Nanobody mutations against a bacterial carboxymuconolactone decarboxylase-like protein

Our target is a bacterial protein with a carboxymuconolactone decarboxylase-like domain. Its site combines an acidic stretch (Asp76, Glu77, Glu81), a loop from Thr89 to Pro91, and a largely nonpolar patch around Gly55, Tyr63 and Leu84.

Target sequence: MPFFPSLPDDAGVRHILTLNPAAGSALIELHSAVLRNDSQLTAKDKELIAAYVSGLNACQYCYGVHKETAKAYGVDESLIEALLADVETAPVDAKLKPILAYAKTLTLTPTKALQRHVEAIFAAGWTERDLHDAILTVCLFNFMNRLLEGHGVKGSSDLYAARGRALQDAGYAPLLSILRAAQARPAGAP

Starting nanobody: QVQLQESGGGLVQPGGSLRLSCAASGFTVNDYLLRWYRQAPGEEREFVAFILRKSDTTNYADSVKGRFTISRDNGKNTLYLQMNSLKPEDTAVYFCVAQIVFEPPSWGQGTQVTVSS

A model of the two together, with the target as the first chain:
Amino acid sequence: MPFFPSLPDDAGVRHILTLNPAAGSALIELHSAVLRNDSQLTAKDKELIAAYVSGLNACQYCYGVHKETAKAYGVDESLIEALLADVETAPVDAKLKPILAYAKTLTLTPTKALQRHVEAIFAAGWTERDLHDAILTVCLFNFMNRLLEGHGVKGSSDLYAARGRALQDAGYAPLLSILRAAQARPAGAP
Amino acid sequence: QVQLQESGGGLVQPGGSLRLSCAASGFTVNDYLLRWYRQAPGEEREFVAFILRKSDTTNYADSVKGRFTISRDNGKNTLYLQMNSLKPEDTAVYFCVAQIVFEPPSWGQGTQVTVSS
């Protein structure tokens, strides 16, 4: 059950974001700019990072949605499970491994980020811009994990599967349209 | 309750081969993260091999790459480790490990492998 009486039992992120549509719209624009930009770090890579960060924080909703989104992009969902068990031994692409190890550090113990971690990422062939996008992805999902858990929104398996297909197919534009419409309405209007 | 039973260990000469088996009960091997670890006397447990539950994508410790092969047989509910070109450094107790994500891993009792002339 969500924590707020006004939230339905089957609430999703849309219901949370509609509580303050201006802030919700800005957040969803940030998702598009970070997760669906033209980058060497692909949308598939970023969804893998999103699912991994969400699993590290045990955010049921965000893990469920972004695992299904990553799966829709062709990620083996059991790779995400392997990363959560041990990022160092999981059978992940060698180029992505230092980014995922850094995502764990930034999520669990951010003050332990060191120059040598960044140098390992550059040595794997990532640019500063790529690493900046990875850091933004990690920060965004740490934000979202806390947002969802702070409202007690859990979702369901059916919701995760449907959202994952939609996020792969259409990105964040449909959710942004909903929030923009809510933002244009007077306060308290249905 | 997850139960894991390793077998197939023993004494073998350098250059020899062994196949370890890990029989699972209380769960289906296809539903779990499956790994092999080993522990030499006086040392910490060391990763050996990982196999993904959905695909057969694997990863190995550098020390065993090209010599060891992890596999599973879903029909027999069993995890395997084929160990070829064995070296004295491979002497250890070998453990299979099964884990559902977000839960603690379950460890087998281990099987001794000794590589000696």
């Amino acid at each position: 059950m969500p924590f707020f009486p006004s939230l339905p039992d089957d609430a999703g992120v849309r219901h949370i974001l509609t509580l303050n549509p201006a802030a919700g719209s800005a957040l969803i624009e940030l998702h598009s700019a970070v997760l669906r930009n033209d980058s060497q770090l692909t949308a598939k890579d970023k969804e893998l990072i999103a699912a991994y960060v969400s699993g590290l924080n045990a955010c049921q909703y965000c893990y469920g949605v972004h695992k299904e989104t990553a799966k829709a992009y062709g990620v083996d969902e059991s790779l995400i499970e392997a990363l959560l068990a041990d990022v160092e031994t999981a059978p992940v692409d060698a180029k992505l491994k230092p980014i995922l190890a850094y995502a764990k550090t930034l999520t669990l113990t951010p003050t332990k980020a060191l120059q040598r971690h960044v140098e390992a990422i550059f040595a794997a062939g990532w640019t500063e811009r790529d690493l900046h996008d990875a850091i933004l992805t990690v920060c965004l999902f740490n934000f979202m994990n806390r947002l969802l858990e702070g409202h007690g929104v859990k979702g369901s398996s059916d919701l995760y599967a449907a959202r994952g297909r939609a996020l792969q197919d259409a990105g964040y534009a449909p959710l942004l349209s909903i929030l923009r419409a809510a933002q244009a309405r007077p306060a308290g209007a249905p | 309750q997850v139960q894991l039973q390793e077998s197939g260990g023993g004494l073998v000469q350098p250059g020899g081969s062994l196949r370890l088996s890990c029989a699972a009960s209380g769960f289906t091997v296809n539903d779990y993260l499956l790994r092999w670890y080993r522990q030499a006397p006086g040392e910490e447990r060391e990763f050996v091999a990982f196999i993904l539950r959905k695909s057969d994508t694997t990863n190995y410790a550098d020390s065993v790459k090209g010599r060891f092969t992890i596999s599973r047989d879903n029909g027999k509910n069993t995890l395997y480790l084929q160990m070829n070109s064995l070296k004295p450094e491979d002497t250890a107790v070998y453990f299979c490990v099964a884990q559902i994500v977000f839960e603690p891993p379950s460890w087998g009792q281990g099987t001794q492998v000794t590589v000696s002339s």

Every structure and outcome here is computed, and none rests on a binding measurement. Numbering runs sequentially along each chain, without an antibody scheme. Mutations always belong to the nanobody, and each mutant is compared with the working design, the best so far.

1. Leu33 rests against target Glu81, Arg53 forms salt bridges with Glu77 and Glu81, and Ser55 hydrogen-bonds to Asp76. Do L33I, R53Q and S55T improve the fit? No, predicted binding worsens sharply, with no reliable placement on the target. Losing a positive charge beside these acids is a plausible cause.

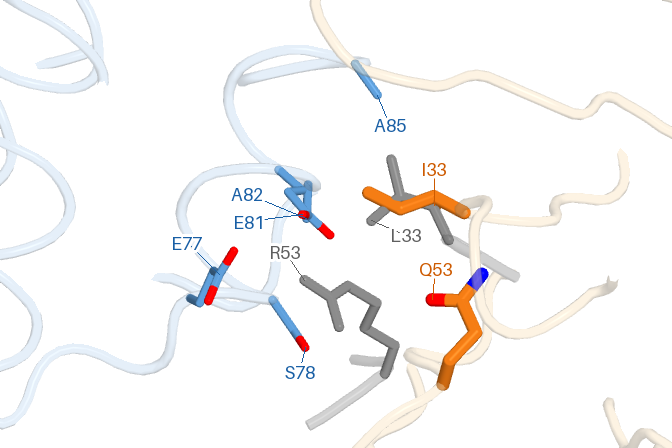
L33I and R53Q near target Glu77, Ser78 and Glu81, with old side chains gray, new ones orange and target residues blue. These views use one predicted model apiece and draw its polar contacts as dashes; some don't hold up in repeat predictions, and the text doesn't count them.

2. R53A removes the salt bridges, T58F replaces a threonine grazing target Pro91, and V101W enlarges a valine touching Glu81 and Leu84. Where does this mutant stand? Behind the working design, by prediction. The nanobody binds differently, with Trp101 against target Ile178 and hydrogen-bonded through the backbone to Arg163, perhaps because the original anchor is gone.

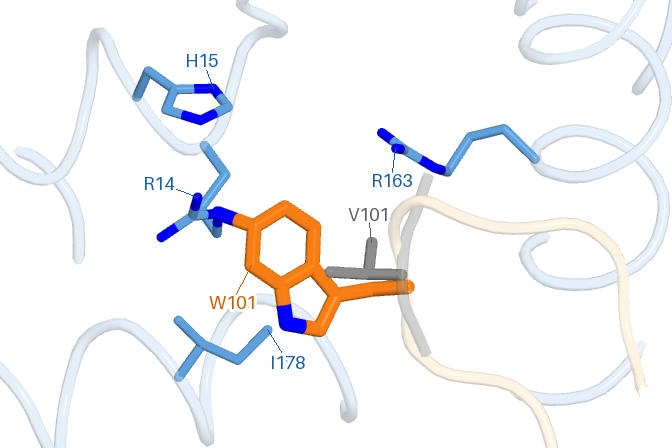
V101W near target Arg163 and Ile178, with the old binder laid onto the new pose.

3. Asn30 and Ile100 make no lasting contact, while Lys54 lies against target Glu77 and Ser78, with a backbone hydrogen bond to Ser78. Are N30Y, K54N and I100L positive, negative or null for affinity? Positive, the prediction says, and all three carry forward. Asn54 keeps the Ser78 contacts and adds a hydrogen bond to Asp76. That may explain the gain, though Tyr30 and Leu100 could help without touching the target.

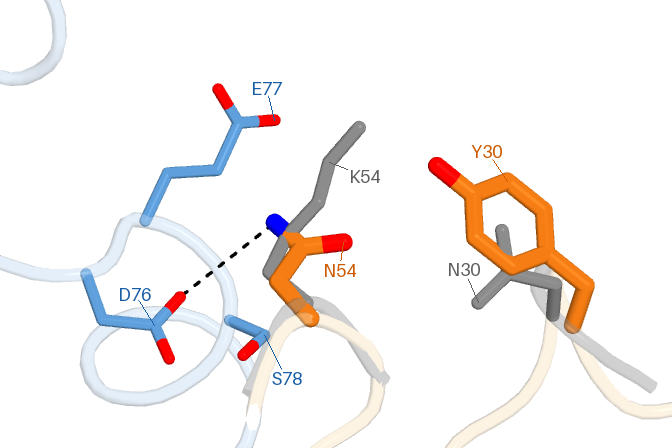
K54N and N30Y, with target Asp76, Glu77 and Ser78.

4. Tyr30 has no regular partner, Thr57 touches target Pro91, and Val101 meets Glu81 and Leu84. Do Y30D, T57L and V101I make a gain, a loss or neither? A large predicted loss, leaving no dependable complex. The longer side chains may crowd the interface, or Asp30 may suit an acidic site poorly.

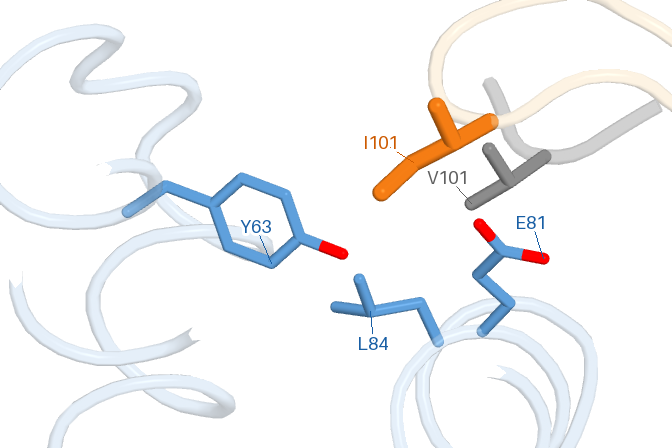
V101I beside target Tyr63, Glu81 and Leu84.

5. Leu33 touches target Glu81 and Ala82, Leu52 touches Leu79 and Pro91, and Phe102 covers Gly55, Tyr63 and Leu84. Which binds more strongly, the working design or a mutant with L33F, L52I and F102W? The working design, by a wide predicted margin. The mutant's position is uncertain, possibly because the larger rings lack room.

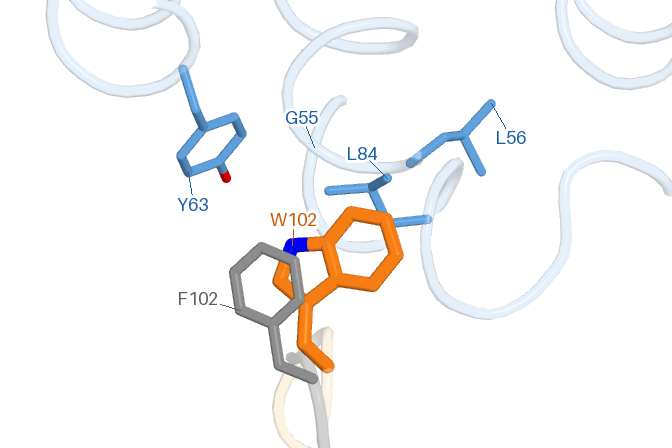
F102W near target Gly55, Tyr63 and Leu84, laid onto the earlier design's pose.

6. Asn54 hydrogen-bonds to target Asp76 and Ser78, while Glu103 holds no contact. Do N54G and E103R improve complementarity? No, computed binding worsens. Gly54 keeps only the backbone bond to Ser78, and Arg103 finds no partner, so the missing asparagine side chain is the likelier cause.

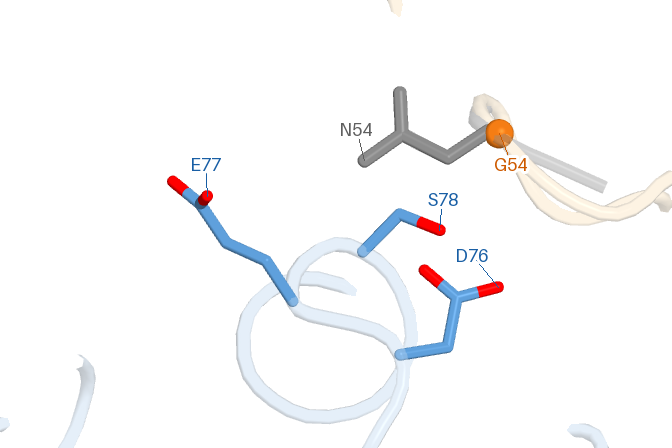
N54G beside target Asp76, Glu77 and Ser78.

7. Ser55 bonds to target Asp76, and Phe102 lies across Gly55, Tyr63 and Leu84. Where do S55I and F102T leave us? Far behind in predicted binding, without a settled arrangement. Isoleucine lacks serine's hydroxyl and threonine covers much less surface than phenylalanine, so either could be responsible.

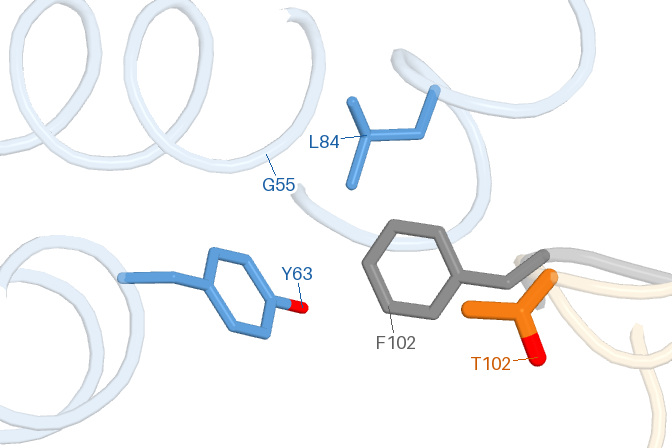
F102T near target Gly55, Tyr63 and Leu84, laid onto the earlier design's pose.

8. Leu33 meets target Glu81 and Ala82, Arg35 brushes Ala85 and Asp86, and Thr57 meets Pro91. How would you rate L33P, R35K and T57G for affinity? Strongly negative, as modelled, with no trustworthy fit. Proline restricts the backbone and glycine loosens it, which may distort the binding surface.

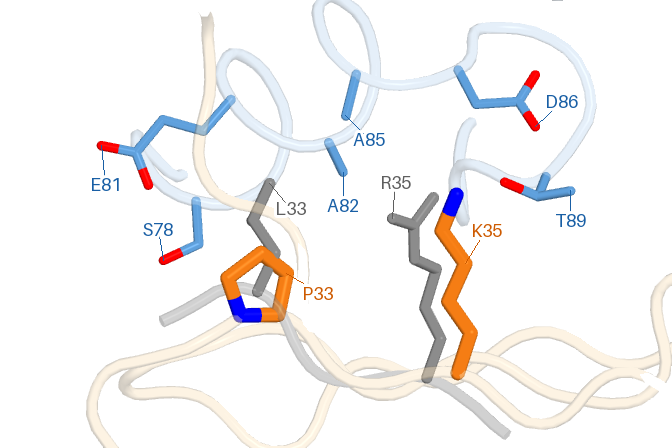
L33P and R35K near target Glu81, Ala82, Ala85 and Asp86.

9. Arg53 pairs with the target's glutamates, while Val101 and Phe102 share its Leu84 patch. Do R53Y, V101H and F102L amount to a gain, a loss or no change? A heavy predicted loss, and the mutant cannot be placed with confidence. Giving up both the charge and the phenyl ring probably weakens separate anchors at once.

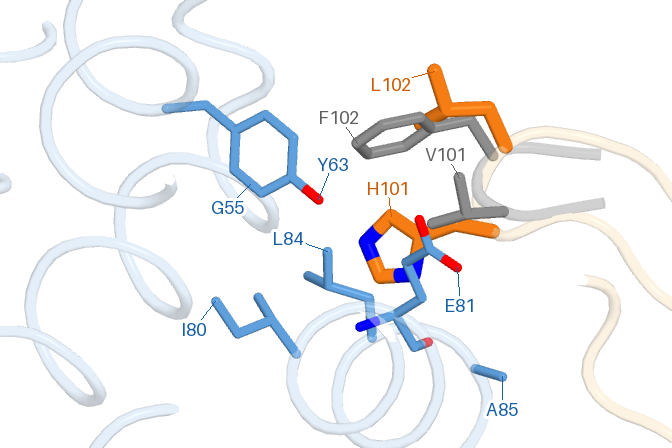
V101H and F102L near target Tyr63, Glu81 and Leu84, laid onto the earlier design's pose.

10. Leu52 and Thr57 both touch target Pro91, and Arg53 bridges Glu77 and Glu81. Which ranks higher, the working design or a mutant with L52D, R53N and T57P? The working design is predicted to be much stronger, and the mutant has no clear binding mode. Making this loop more negative probably works against the acidic site.

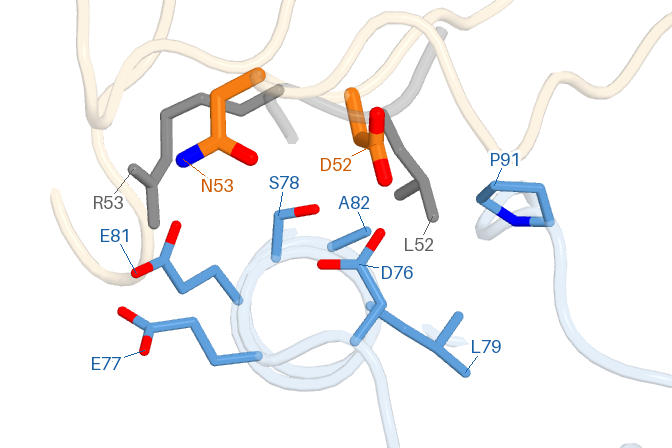
L52D and R53N near target Glu77, Leu79, Glu81 and Pro91, laid onto the earlier design's pose.

11. Arg53 and Ser55 engage the target's acidic stretch. Do R53P and S55T improve that match? No, expected binding falls steeply, and no convincing complex emerges. Proline cannot form salt bridges and may bend the loop, though threonine's extra methyl could also interfere.

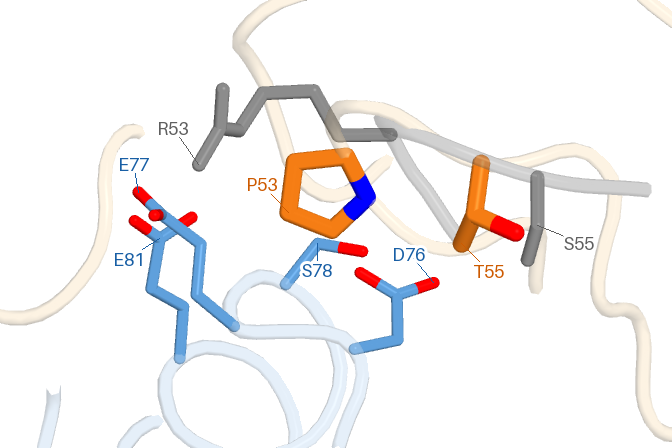
R53P and S55T near target Asp76, Glu77 and Glu81, laid onto the earlier design's pose.

12. Tyr30 has no stable contact, Asn54 bonds to target Asp76, and Val101 touches Glu81 and Leu84. Where does a mutant with Y30S, N54G and V101I stand? Far behind, by prediction, with its placement unresolved. The earlier N54G mutant suffered less, hinting that Ser30 or Ile101 adds a cost.

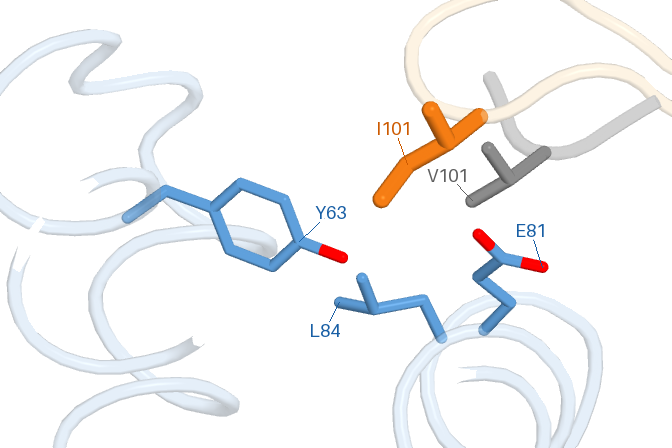
V101I with target Tyr63, Glu81 and Leu84.

13. Y30N and N54K restore starting residues, replacing the partnerless tyrosine and the asparagine bonded to target Asp76, while V101I extends the valine beside Leu84. Positive, negative or null? Strongly negative for predicted affinity. Lys54 regains target Glu77 but lacks the Asp76 bond, and Ile101 reaches Tyr63. Meanwhile, Leu33 loses target Ala82 and Arg53 loses Ser78. Every V101I mutant so far has fared badly, but each also removed Tyr30, so the blame is unresolved.

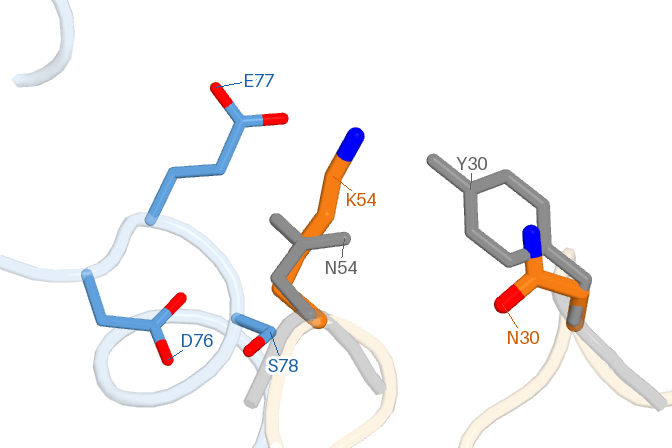
N54K and Y30N, with target Asp76, Glu77 and Ser78.

14. Phe50 touches target Ala82, Thr89, Ala90 and Pro91, while Glu103 has no steady partner. Do F50L and E103R bring a gain, a loss or neither? A predicted gain, and both join the working design. Leu50 keeps only Thr89 and Pro91, and Arg103 remains unpaired. Contacts also fade between Leu33 and target Glu81, Arg53 and target Ser78, and Val101 and target Leu84. Contacts therefore do not explain the gain, though a more positive nanobody may suit this acidic surface.

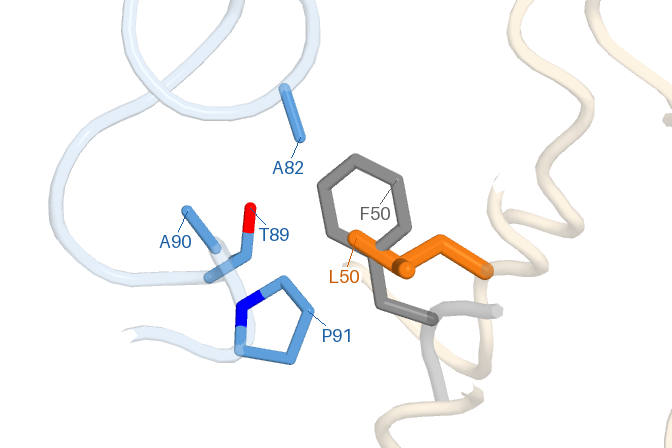
F50L beside target Ala82, Thr89, Ala90 and Pro91.

15. Ser55 bonds to target Asp76, and Val101 now only skims Tyr63, Glu81 and Leu84. Which binds more strongly, the working design or a mutant with S55N and V101L? Neither; their predictions look equivalent, so we keep the working design. Leu101 sits more firmly on those residues and Asn54 presses against target Asp76, but Asn55 loses the hydrogen bond. The effects may cancel.

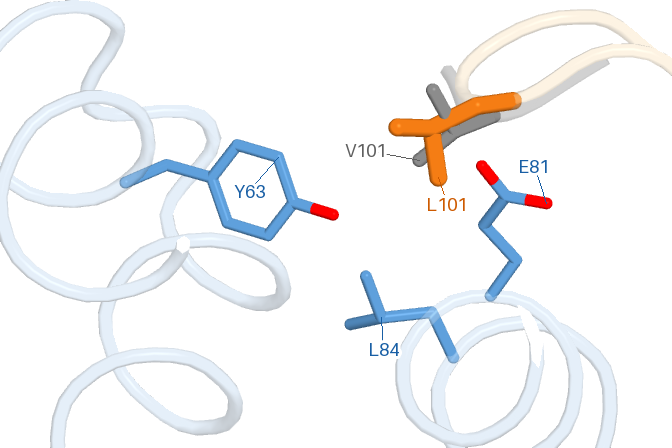
V101L beside target Tyr63, Glu81 and Leu84.

16. Leu52 touches target Ser78, Leu79 and Pro91, Arg53 holds Glu77 and Glu81, and Thr58 grazes Pro91. Do L52H, R53Y and T58V improve complementarity? No, modelled binding is far worse, with no secure orientation. The rings probably replace neither leucine's nonpolar fit nor arginine's charge.

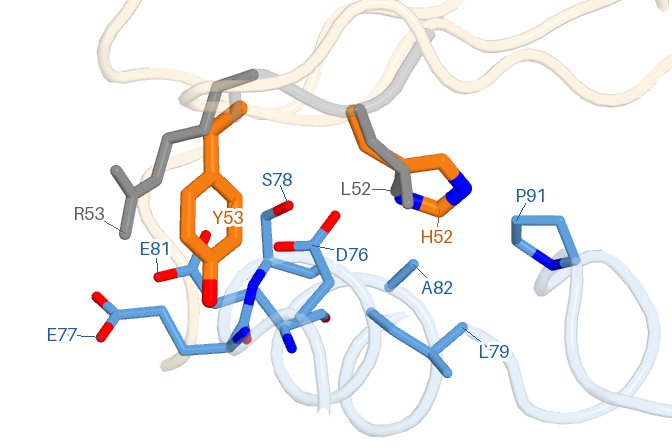
L52H and R53Y near target Glu77, Leu79, Glu81 and Pro91, laid onto the earlier design's pose.

17. Leu33 touches target Ala82, while Asn59 bonds to the Thr89 backbone and rests on Pro91. Where do L33N and N59R put the mutant? Behind, by prediction. Asn33 and Arg59 bond to the target backbone at Ser78 and Ala90 respectively, and nanobody Arg35 and Gln99 gain contacts. However, Arg59 approaches the target's positive Lys97, while Leu50, Leu52 and Asn54 lose their respective links to target Thr89, Leu79 and Ser78. Repulsion and lost packing may outweigh the new bonds.

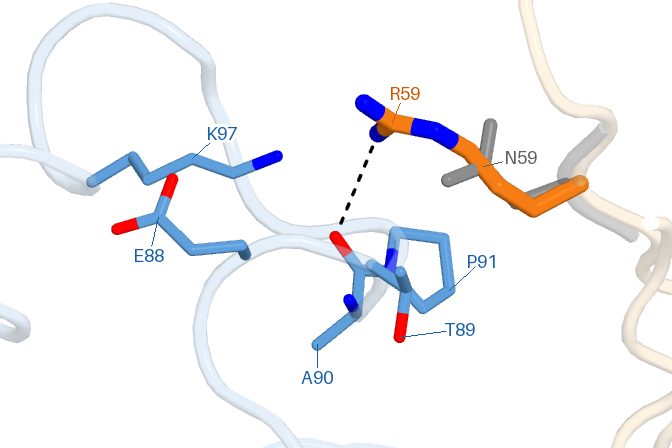
N59R near target Thr89, Ala90, Pro91 and Lys97.

The best design is mutant 14, carrying N30Y, F50L, K54N, I100L and E103R. It is predicted to bind far better than the start, with a confidently modelled interface.

Final nanobody: QVQLQESGGGLVQPGGSLRLSCAASGFTVYDYLLRWYRQAPGEEREFVALILRNSDTTNYADSVKGRFTISRDNGKNTLYLQMNSLKPEDTAVYFCVAQLVFRPPSWGQGTQVTVSS

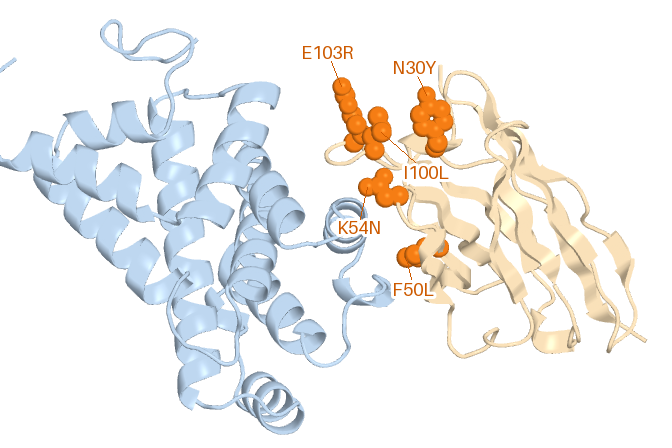
The final complex, with the target pale blue, the nanobody pale orange and side chains that differ from the start as orange spheres.

What does this target want? Since mutations came in groups, individual preferences remain inferences. At the acidic stretch, the predictions favor nanobody Arg53 for salt bridges to target Glu77 and Glu81, with small polar Asn54 and Ser55 bonding to Asp76. Around target Thr89 and Pro91, they favor nonpolar Phe47, Leu50 and Leu52, along with Thr57 and the hydrogen-bonding Asn59. They also favor Leu33 against target Ala82, and aromatic Phe102 over target Gly55, Ala58 and Tyr63. Nanobody position 101 appears to accept valine or leucine.

The predictions argue against replacing Arg53 or Phe102, putting proline or glycine into the contact loops, and placing a positive charge near target Lys97. Extra contacts alone do not guarantee better predicted binding.